# Reading a Minibinder Interface on a YokE-like PH Domain

The target, a YokE-like PH domain-containing protein from Spirochaetota: MFYSDTLPEKIIAKLKEKGIYNDNDRIVAFYDDTMFLTGNKGIVCTQDSLYIYTATNVNKIPLVDVKDILFREIDKEKYIYKMIVVNKKNEELNITPGSIPNDEMHLLVDVINLFRKK

The starting minibinder, 74 residues long: QSESARELEEALEEVKKGNVARVTLKMDSKAYYITLRYKDGSEETLVVPINKKDKEESRKIAVSILAKFYKLLQ

This is the structural model for those sequences.
């Protein structure tokens, strides 16, 4: 999940098509939020940016604008958690992928925070 | 003391020697998988089993190992 050259060539091509990846980028973390692993929606973290994208839309958040990324407990008994980006103005954005298991979401948060807090 | 601990120490030495190009972390329902890609193109995978009685500790162990490799690769 740290490097783009572990991703299938088909996924890399998709990310290039969406303007998320170019030859100078490194993918630090990647989560494919699609049922058939087509890569049409998900989360990408590169060396300098976090991307939340769908088949038709790409939201880019530069890491320099990120104050924190949280694995936030919503309801402990129902195991409902959300992945939240806090920007430097203390504004919050819910970036939880639609089908991510909680354990994978927690790992994704930890890996992105490990990289960005270097 | 186990074979896993010895494998981790050997992998850390290979990173210190500059023989490792990158490290990745993946998971499934049973374990975390830390894969080292060596500069010669070969790969090795360290496995951190998920203890269902303490999933939080299993995750922390895997992330801690990744952090050690990441620090050495910088």
């Amino acid at each position: 999940m740290f490097y783009s050259d572990t991703l299938p060539e088909k996924i890399i091509a998709k990310l290039k098509e969406k303007g998320i990846y170019n030859d100078n980028d490194r993918i630090v973390a990647f989560y494919d939020d699609t049922m058939f692993l087509t890569g049409n929606k998900g989360i990408v973290c590169t060396q300098d940016s976090l991307y939340i994208y769908t088949a038709t839309n790409v939201n880019k958040i530069p890491l320099v604008d990120v104050k924190d990324i949280l694995f936030r407990e919503i309801d402990k008994e129902k195991y409902i958690y959300k992945m939240i980006v806090v920007n430097k103005k203390n504004e919050e954005l819910n970036i939880t992928p639609g089908s991510i298991p909680n354990d994978e979401m927690h790992l994704l948060v930890d890996v992105i925070n490990l990289f960005r807090k270097k | 003391q186990s074979e896993s601990a010895r494998e981790l120490e050997e992998a850390l030495e290979e990173v210190k020697k500059g023989n490792v190009a990158r490290v990745t972390l993946k998971m499934d329902s049973k374990a975390y998988y830390i894969t080292l890609r060596y500069k010669d193109g070969s790969e090795e995978t360290l496995v951190v089993p998920i203890n269902k009685k303490d999933k939080e500790e299993s995750r922390k162990i895997a992330v801690s190992i990744l952090a050690k490799f990441y620090k050495l690769l910088q």

The binder's first strand lies beside target Tyr3, Asp5 and Thr6. Its second helix meets a target helix bearing acidic Asp103 and Asp110 and hydrophobic Leu107, Val111, Leu114 and Phe115.

All structures and binding changes here are computed by a model, not measured. Each variant is made from the parent, the best binder so far.

## Leucine 25 to histidine, lysine 26 to histidine, tyrosine 70 to phenylalanine

Q: Binder Leu25 rests on target Leu107, Lys26 grazes target Met1, and Tyr70 meets target Phe115. Is this variant a stronger binder?

A: No, it is predicted to be far weaker. No reliable complex emerges, and the three changes cannot be judged separately.

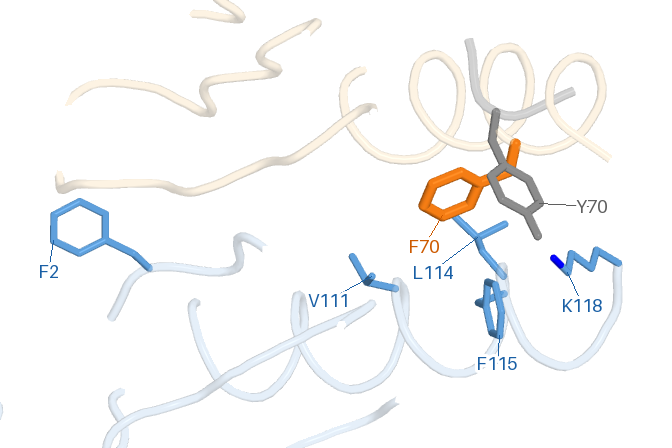
Tyrosine 70 to phenylalanine, old side chain gray and new orange, with target residues including Leu114 and Phe115 in blue. Only one of the repeated predictions is pictured each time, with dashes for its possible hydrogen bonds; the text goes by what most predictions agree on, which may be fewer bonds.

## Valine 48 to leucine

Q: Binder Val48, on the third strand, has no lasting target contact. Would a leucine hurt the grip?

A: No, predicted binding holds steady, and the parent stays. Leucine likewise remains off the interface.

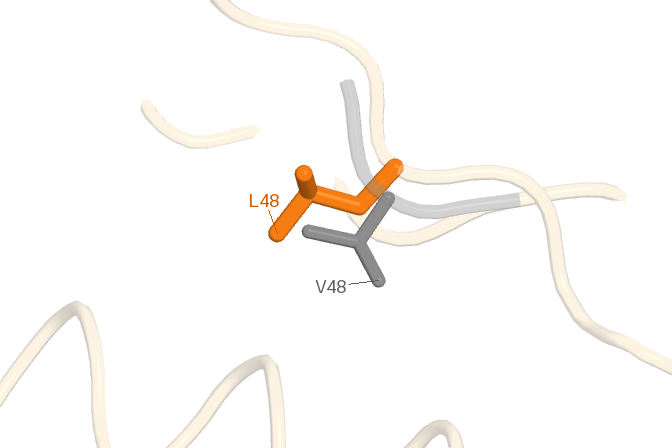
Valine 48 to leucine, with no target residue near enough to draw.

## Methionine 27 to serine, glutamate 56 to asparagine, tyrosine 70 to arginine, leucine 73 to valine

Q: Binder Met27 lies against target Asp103, Glu104 and Leu107, and Tyr70 against target Phe115. Binder Glu56 and Leu73 skim target His106 and Tyr3, respectively. How does the variant compare with the parent?

A: Modelled binding is far worse, with no convincing placement. Replacing two packing side chains with polar ones may be responsible.

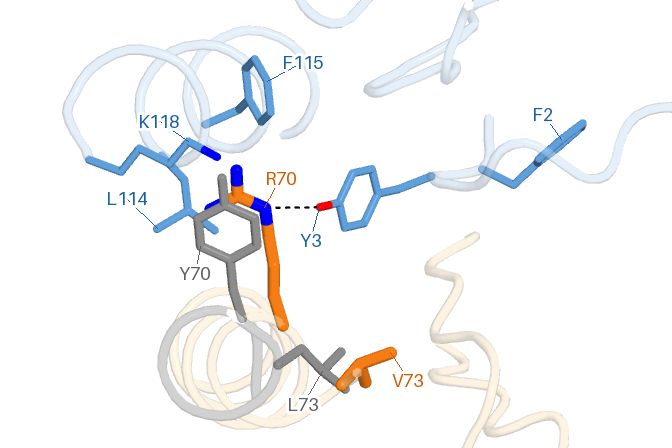
Tyrosine 70 to arginine and leucine 73 to valine, with target Tyr3 and Phe115.

## Alanine 21 to arginine, leucine 25 to valine, alanine 67 to glutamate

Q: Binder Ala21 has no regular partner, while Leu25 touches target Leu107 and Ala67 touches target Leu114. Gain, loss or neutral?

A: Neutral by prediction, so the parent stays. Arg21 forms a salt bridge with target Asp5, and the other two keep their partners. Binder Leu66 loses target Leu114, perhaps offsetting the bridge.

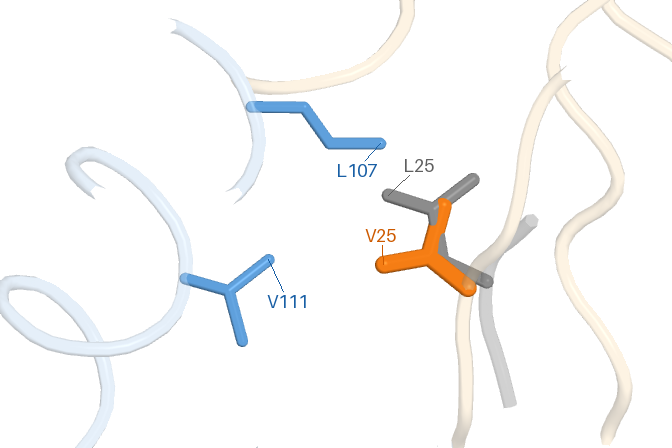
Leucine 25 to valine, with target Leu107 and Val111.

## Leucine 73 to glutamate

Q: Leu73, in the binder's tail, only brushes target Tyr3. Does glutamate make a stronger binder?

A: Yes, it is predicted stronger and becomes the parent. Glu73 forms a salt bridge with target Arg26, which probably offers more than leucine's glancing touch.

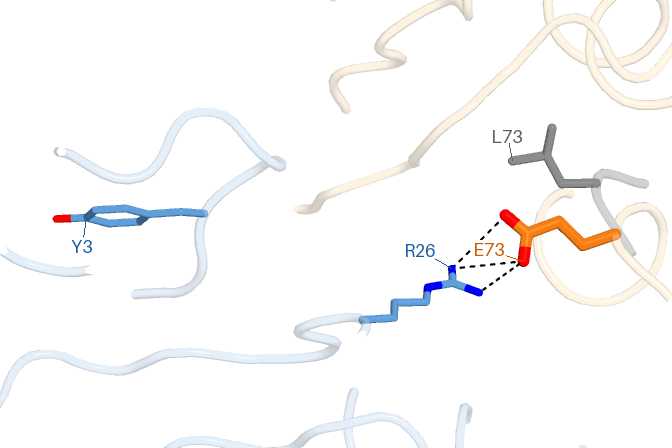
Leucine 73 to glutamate, with target Tyr3 and Arg26.

## Tyrosine 70 to phenylalanine

Q: Tyr70, on the binder's second helix, now sits against target Leu114, Phe115 and Lys118. Would removing its hydroxyl hurt the grip?

A: Yes, computed binding weakens. Phe70 keeps target Phe115 and Lys118 but loses Leu114, suggesting that the hydroxyl helps position the ring.

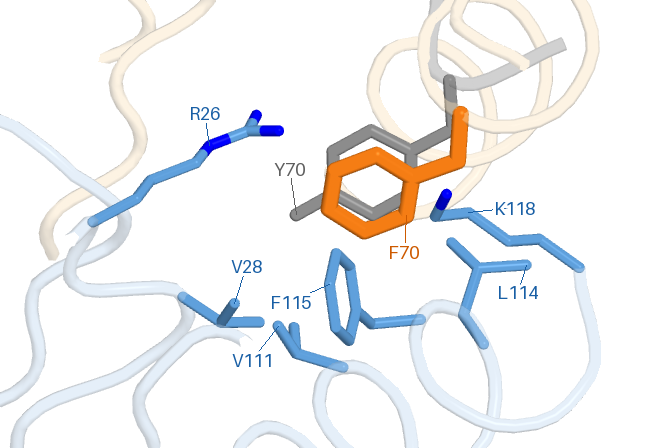
Tyrosine 70 to phenylalanine, with target Leu114, Phe115 and Lys118.

## Glutamate 9 to leucine, threonine 24 to serine, tyrosine 32 to leucine

Q: Binder Glu9 is off the interface, Thr24 grazes target Phe2, Tyr3 and Ser4, and Tyr32 leans on target Leu107. How does binding compare?

A: It is predicted far better, and all three changes carry forward. The binder shifts, Leu32 scarcely reaches target Leu107, and Ser24 hydrogen-bonds to target Asp5 and Thr6. Binder Leu25 leaves target Leu107 and Tyr70 leaves target Lys118, while Asp28 gains target Met1.

Binder Leu25 and Met27 now make backbone hydrogen bonds with target Ser4 and Phe2, respectively, as neighboring strands do in a sheet. This pairing plausibly explains the gain, though no single change can claim it.

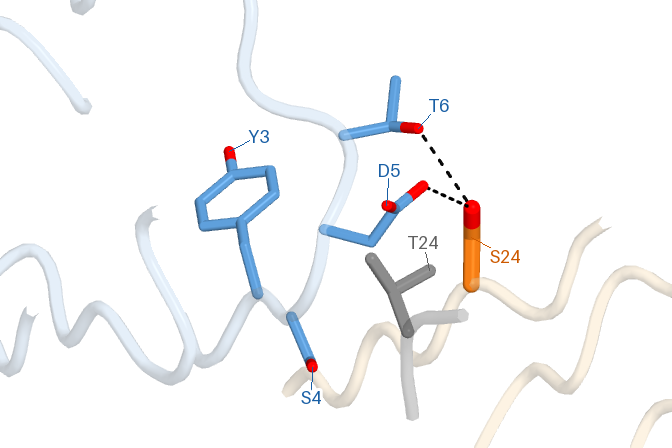
Threonine 24 to serine, with target Asp5 and Thr6.

## Aspartate 28 to asparagine, arginine 59 to leucine, tyrosine 70 to arginine, glutamate 73 to leucine

Q: Binder Arg59 hydrogen-bonds to target His106 and pairs with target Asp110. Binder Asp28 meets target Met1, Tyr70 meets target Phe115, and Glu73 skims target Leu114. Gain, loss or neutral?

A: A large predicted loss, leaving no dependable complex. Leucine cannot make Arg59's polar bonds, which is one possible cause among several.

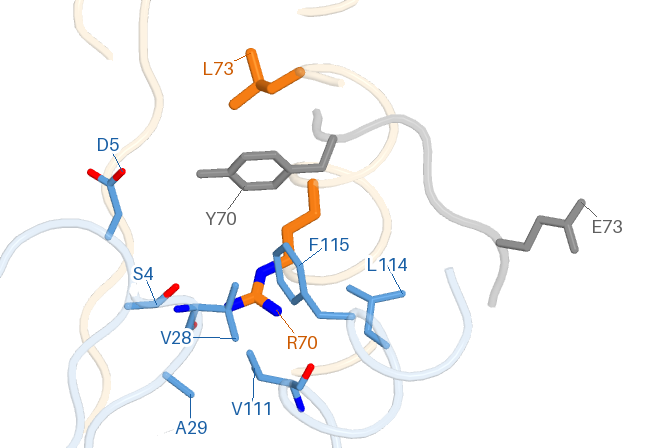
Tyrosine 70 to arginine and glutamate 73 to leucine, overlaid on the parent's pose, with target Leu114 and Phe115.

## Leucine 25 to glutamate, aspartate 28 to glutamate, glutamate 73 to serine

Q: Binder Leu25 nestles against target Phe2 and Ser4, Asp28 touches target Met1, and Glu73 brushes target Leu114. Is the variant stronger?

A: No, it is predicted far weaker and finds no settled position. A charge beside target Phe2's nonpolar ring may be costly.

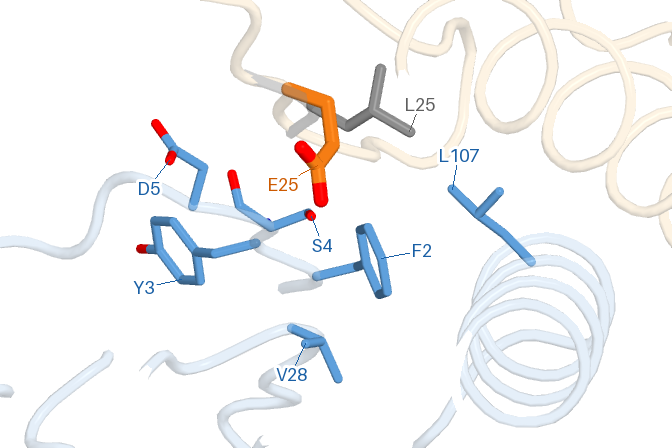
Leucine 25 to glutamate, overlaid on the parent's pose, with target Phe2 and Ser4.

## Alanine 5 to isoleucine, asparagine 19 to leucine, serine 29 to arginine, serine 58 to asparagine

Q: Of these binder residues, only Ser29, in a loop, reaches the target, grazing its Glu104. Would the changes hurt the grip?

A: No, predicted binding improves, and this becomes the parent. Arg29 lies against target Pro101, while binder Asp28 and Ile50 lose their packing with target Met1 and Asp103, respectively. Arginine's longer reach may help, but its effect is not isolated.

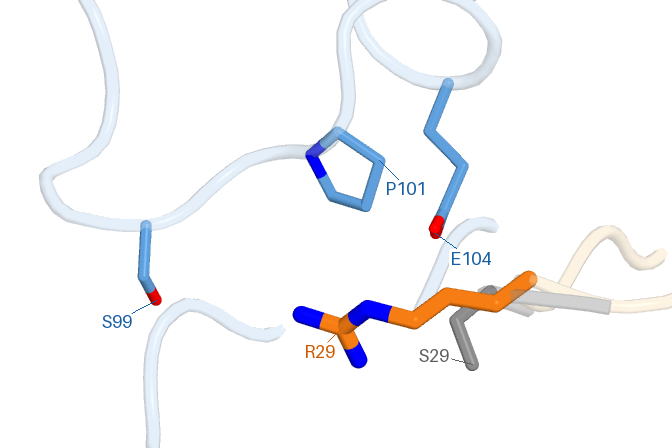
Serine 29 to arginine, with target Ser99, Pro101 and Glu104.

## Serine 24 to histidine, arginine 29 to glutamine, isoleucine 50 to valine, arginine 59 to asparagine

Q: Binder Ser24 bonds to target Asp5 and Thr6, and Arg59 to target His106 and Asp110. Binder Arg29 meets target Pro101, and Ile50 skims target Asp103. How does the variant compare?

A: Modelled binding is far worse. Gln29 and Val50 keep similar contacts, but His24 loses target Asp5, Asn59 retains only target Leu107, and binder Leu25 loses its packing. Strand and helix both appear to loosen.

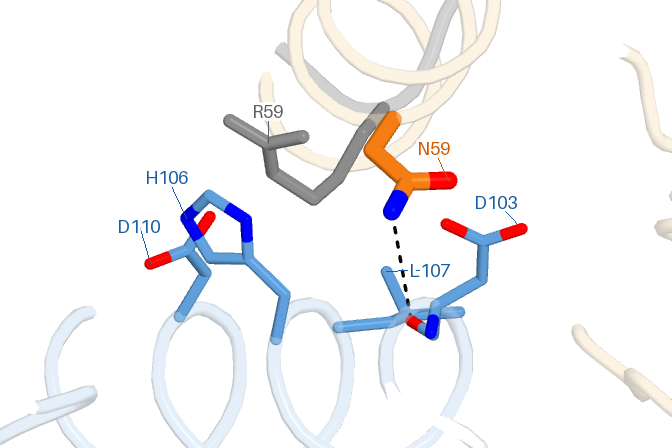
Arginine 59 to asparagine, with target His106, Leu107 and Asp110.

## Arginine 22 to lysine, leucine 25 to tyrosine, valine 63 to alanine, leucine 72 to phenylalanine

Q: Binder Arg22 pairs with target Asp5, Leu25 meets target Phe2 and Ser4, Val63 grazes the target helix, and Leu72 rests on target Leu114, Phe115 and Lys118. Gain, loss or neutral?

A: A large computed loss, with no trustworthy arrangement. Aromatic rings may crowd spaces that suit leucine.

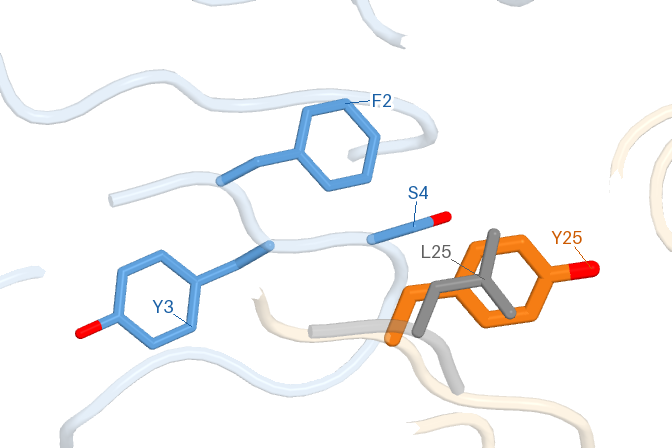
Leucine 25 to tyrosine, overlaid on the parent's pose, with target Phe2, Tyr3 and Ser4.

## Arginine 22 to tyrosine, leucine 25 to phenylalanine, arginine 29 to leucine, glutamate 73 to arginine

Q: Binder Arg22, Leu25 and Arg29 engage target Asp5, Phe2 and Pro101, respectively, while Glu73 brushes target Leu114. Is the variant stronger?

A: No, it is predicted far weaker, without a reliable placement. Losing a salt bridge while adding bulk could disturb the paired strand.

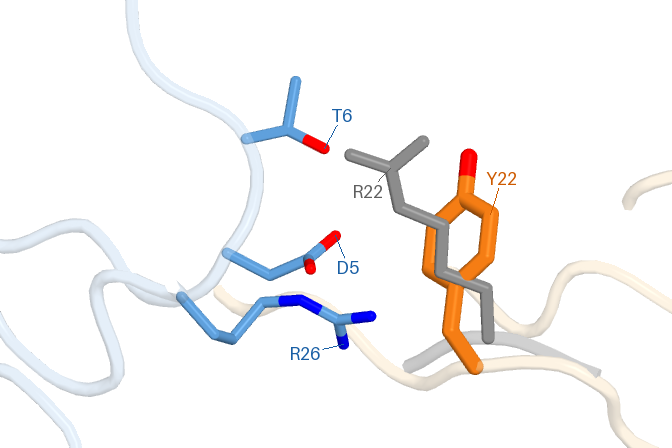
Arginine 22 to tyrosine, overlaid on the parent's pose, with target Asp5, Thr6 and Arg26.

## Serine 24 to tyrosine, arginine 59 to valine, tyrosine 70 to serine

Q: Binder Ser24 bonds to target Asp5 and Thr6, and Arg59 to target His106 and Asp110. Binder Tyr70 now hydrogen-bonds to target Arg26 and touches target Val28 and Phe115. Would the changes hurt?

A: Yes, predicted binding weakens sharply. Tyr24 and Val59 still pack but lack the polar bonds, and Ser70 merely grazes target Lys118. Packing alone apparently cannot replace what is lost.

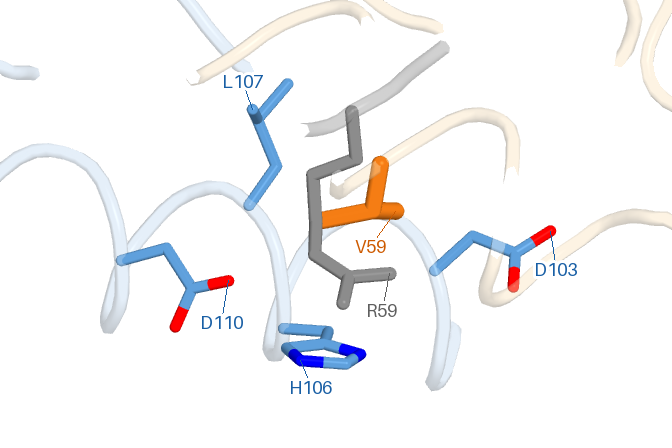
Arginine 59 to valine, with target His106, Leu107 and Asp110.

## Glutamine 74 to glutamate

Q: Gln74, at the binder's tip, skims target Leu114. How does glutamate compare?

A: It is expected to bind comparably, and the parent stays. Glu74 only brushes target Leu114 and Lys117, forming no salt bridge.

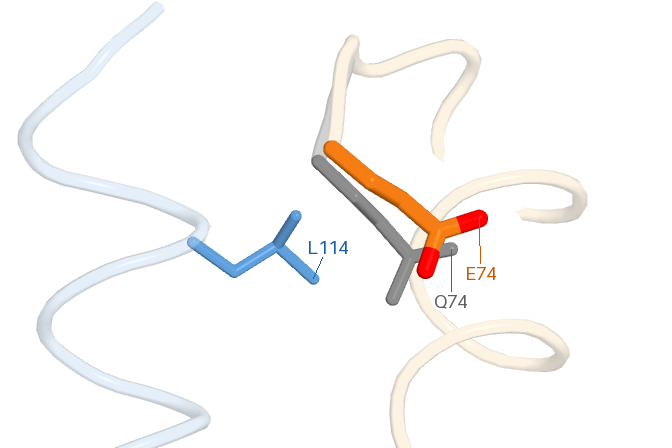
Glutamine 74 to glutamate, with target Leu114.

## Leucine 9 to glutamate, leucine 19 to asparagine, arginine 29 to lysine

Q: Binder Leu9 and Leu19 are off the interface, and Arg29 lies on target Pro101. Gain, loss or neutral?

A: Neutral as modelled, so the parent stays. Lys29 keeps target Pro101, and binder Arg22 gains a hydrogen bond to target Thr6. The two leucines look dispensable, and lysine seems to stand in for arginine.

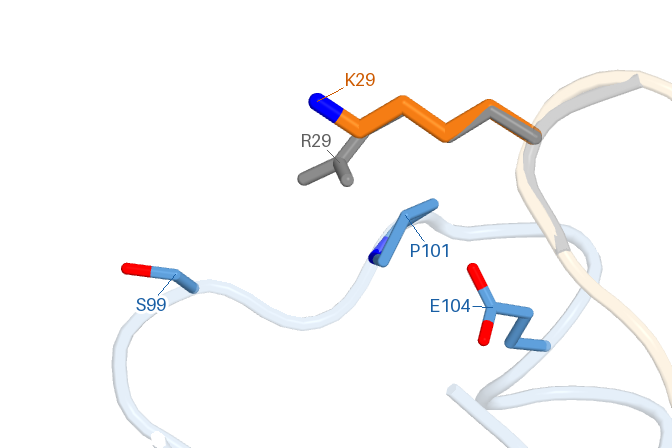
Arginine 29 to lysine, with target Ser99, Pro101 and Glu104.

## Leucine 25 to lysine

Q: Binder Leu25 fits against target Phe2 and Ser4, pairing backbones with the latter. Does lysine bind more strongly?

A: No, predicted binding is far weaker, with no credible complex. Here one change suffices. Since valine was tolerated before the shift, while every variant with a charge or ring here fares badly, this position probably needs a compact aliphatic side chain.

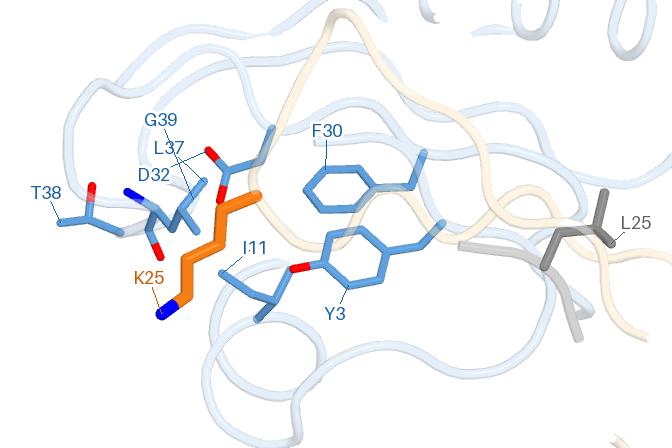
Leucine 25 to lysine, overlaid on the parent's pose, with target Tyr3, Phe30 and Asp32.

## Serine 24 to tyrosine, arginine 59 to asparagine, valine 63 to isoleucine

Q: Binder Ser24 bonds to target Asp5 and Thr6, Arg59 bonds to target His106 and Asp110, and Val63 grazes the target helix. Would the changes hurt the grip?

A: Yes, computed binding weakens. Tyr24 and Asn59 make none of those bonds. Ile63 settles against target Leu107, Asp110 and Val111, perhaps softening the loss.

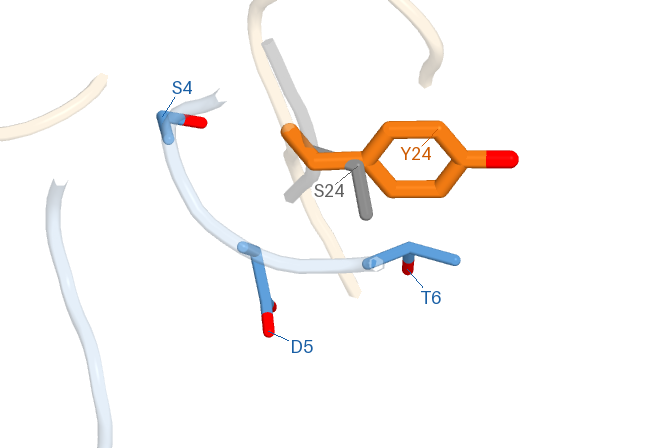
Serine 24 to tyrosine, with target Ser4, Asp5 and Thr6.

## What this target wants

The best design, predicted to bind far better than the start: QSESIRELLEALEEVKKGLVARVSLKMDRKALYITLRYKDGSEETLVVPINKKDKEENRKIAVSILAKFYKLEQ

It carries forward Ile5, Leu9, Leu19, Ser24, Arg29, Leu32, Asn58 and Glu73.

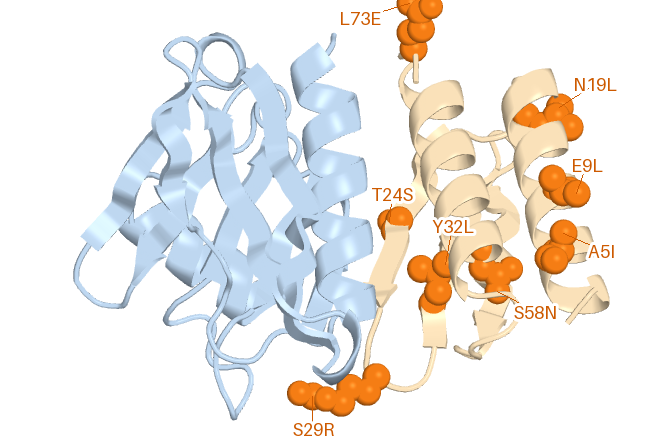
The final complex, target pale blue and binder pale orange, with side chains changed from the start as orange spheres.

The predictions favor a binder strand paired with the target's first strand. Along it, they favor Arg22 opposite target Asp5, a small hydrogen-bonding Ser24, an aliphatic Leu25, and Met27 spanning target Phe2 and the target helix. Just beyond, arginine or lysine at binder position 29 reaches target Pro101.

In the binder's second helix and tail, they favor Arg59 for target His106 and Asp110, Tyr70 with both ring and hydroxyl, and nonpolar Leu66, Ala67 and Leu72 over target Val111, Leu114 and Phe115.

Single changes argue against lysine at binder position 25 and phenylalanine at 70. Combined changes suggest, less firmly, avoiding bulk at 24, rings or acids at 25, and the loss of arginine at 59.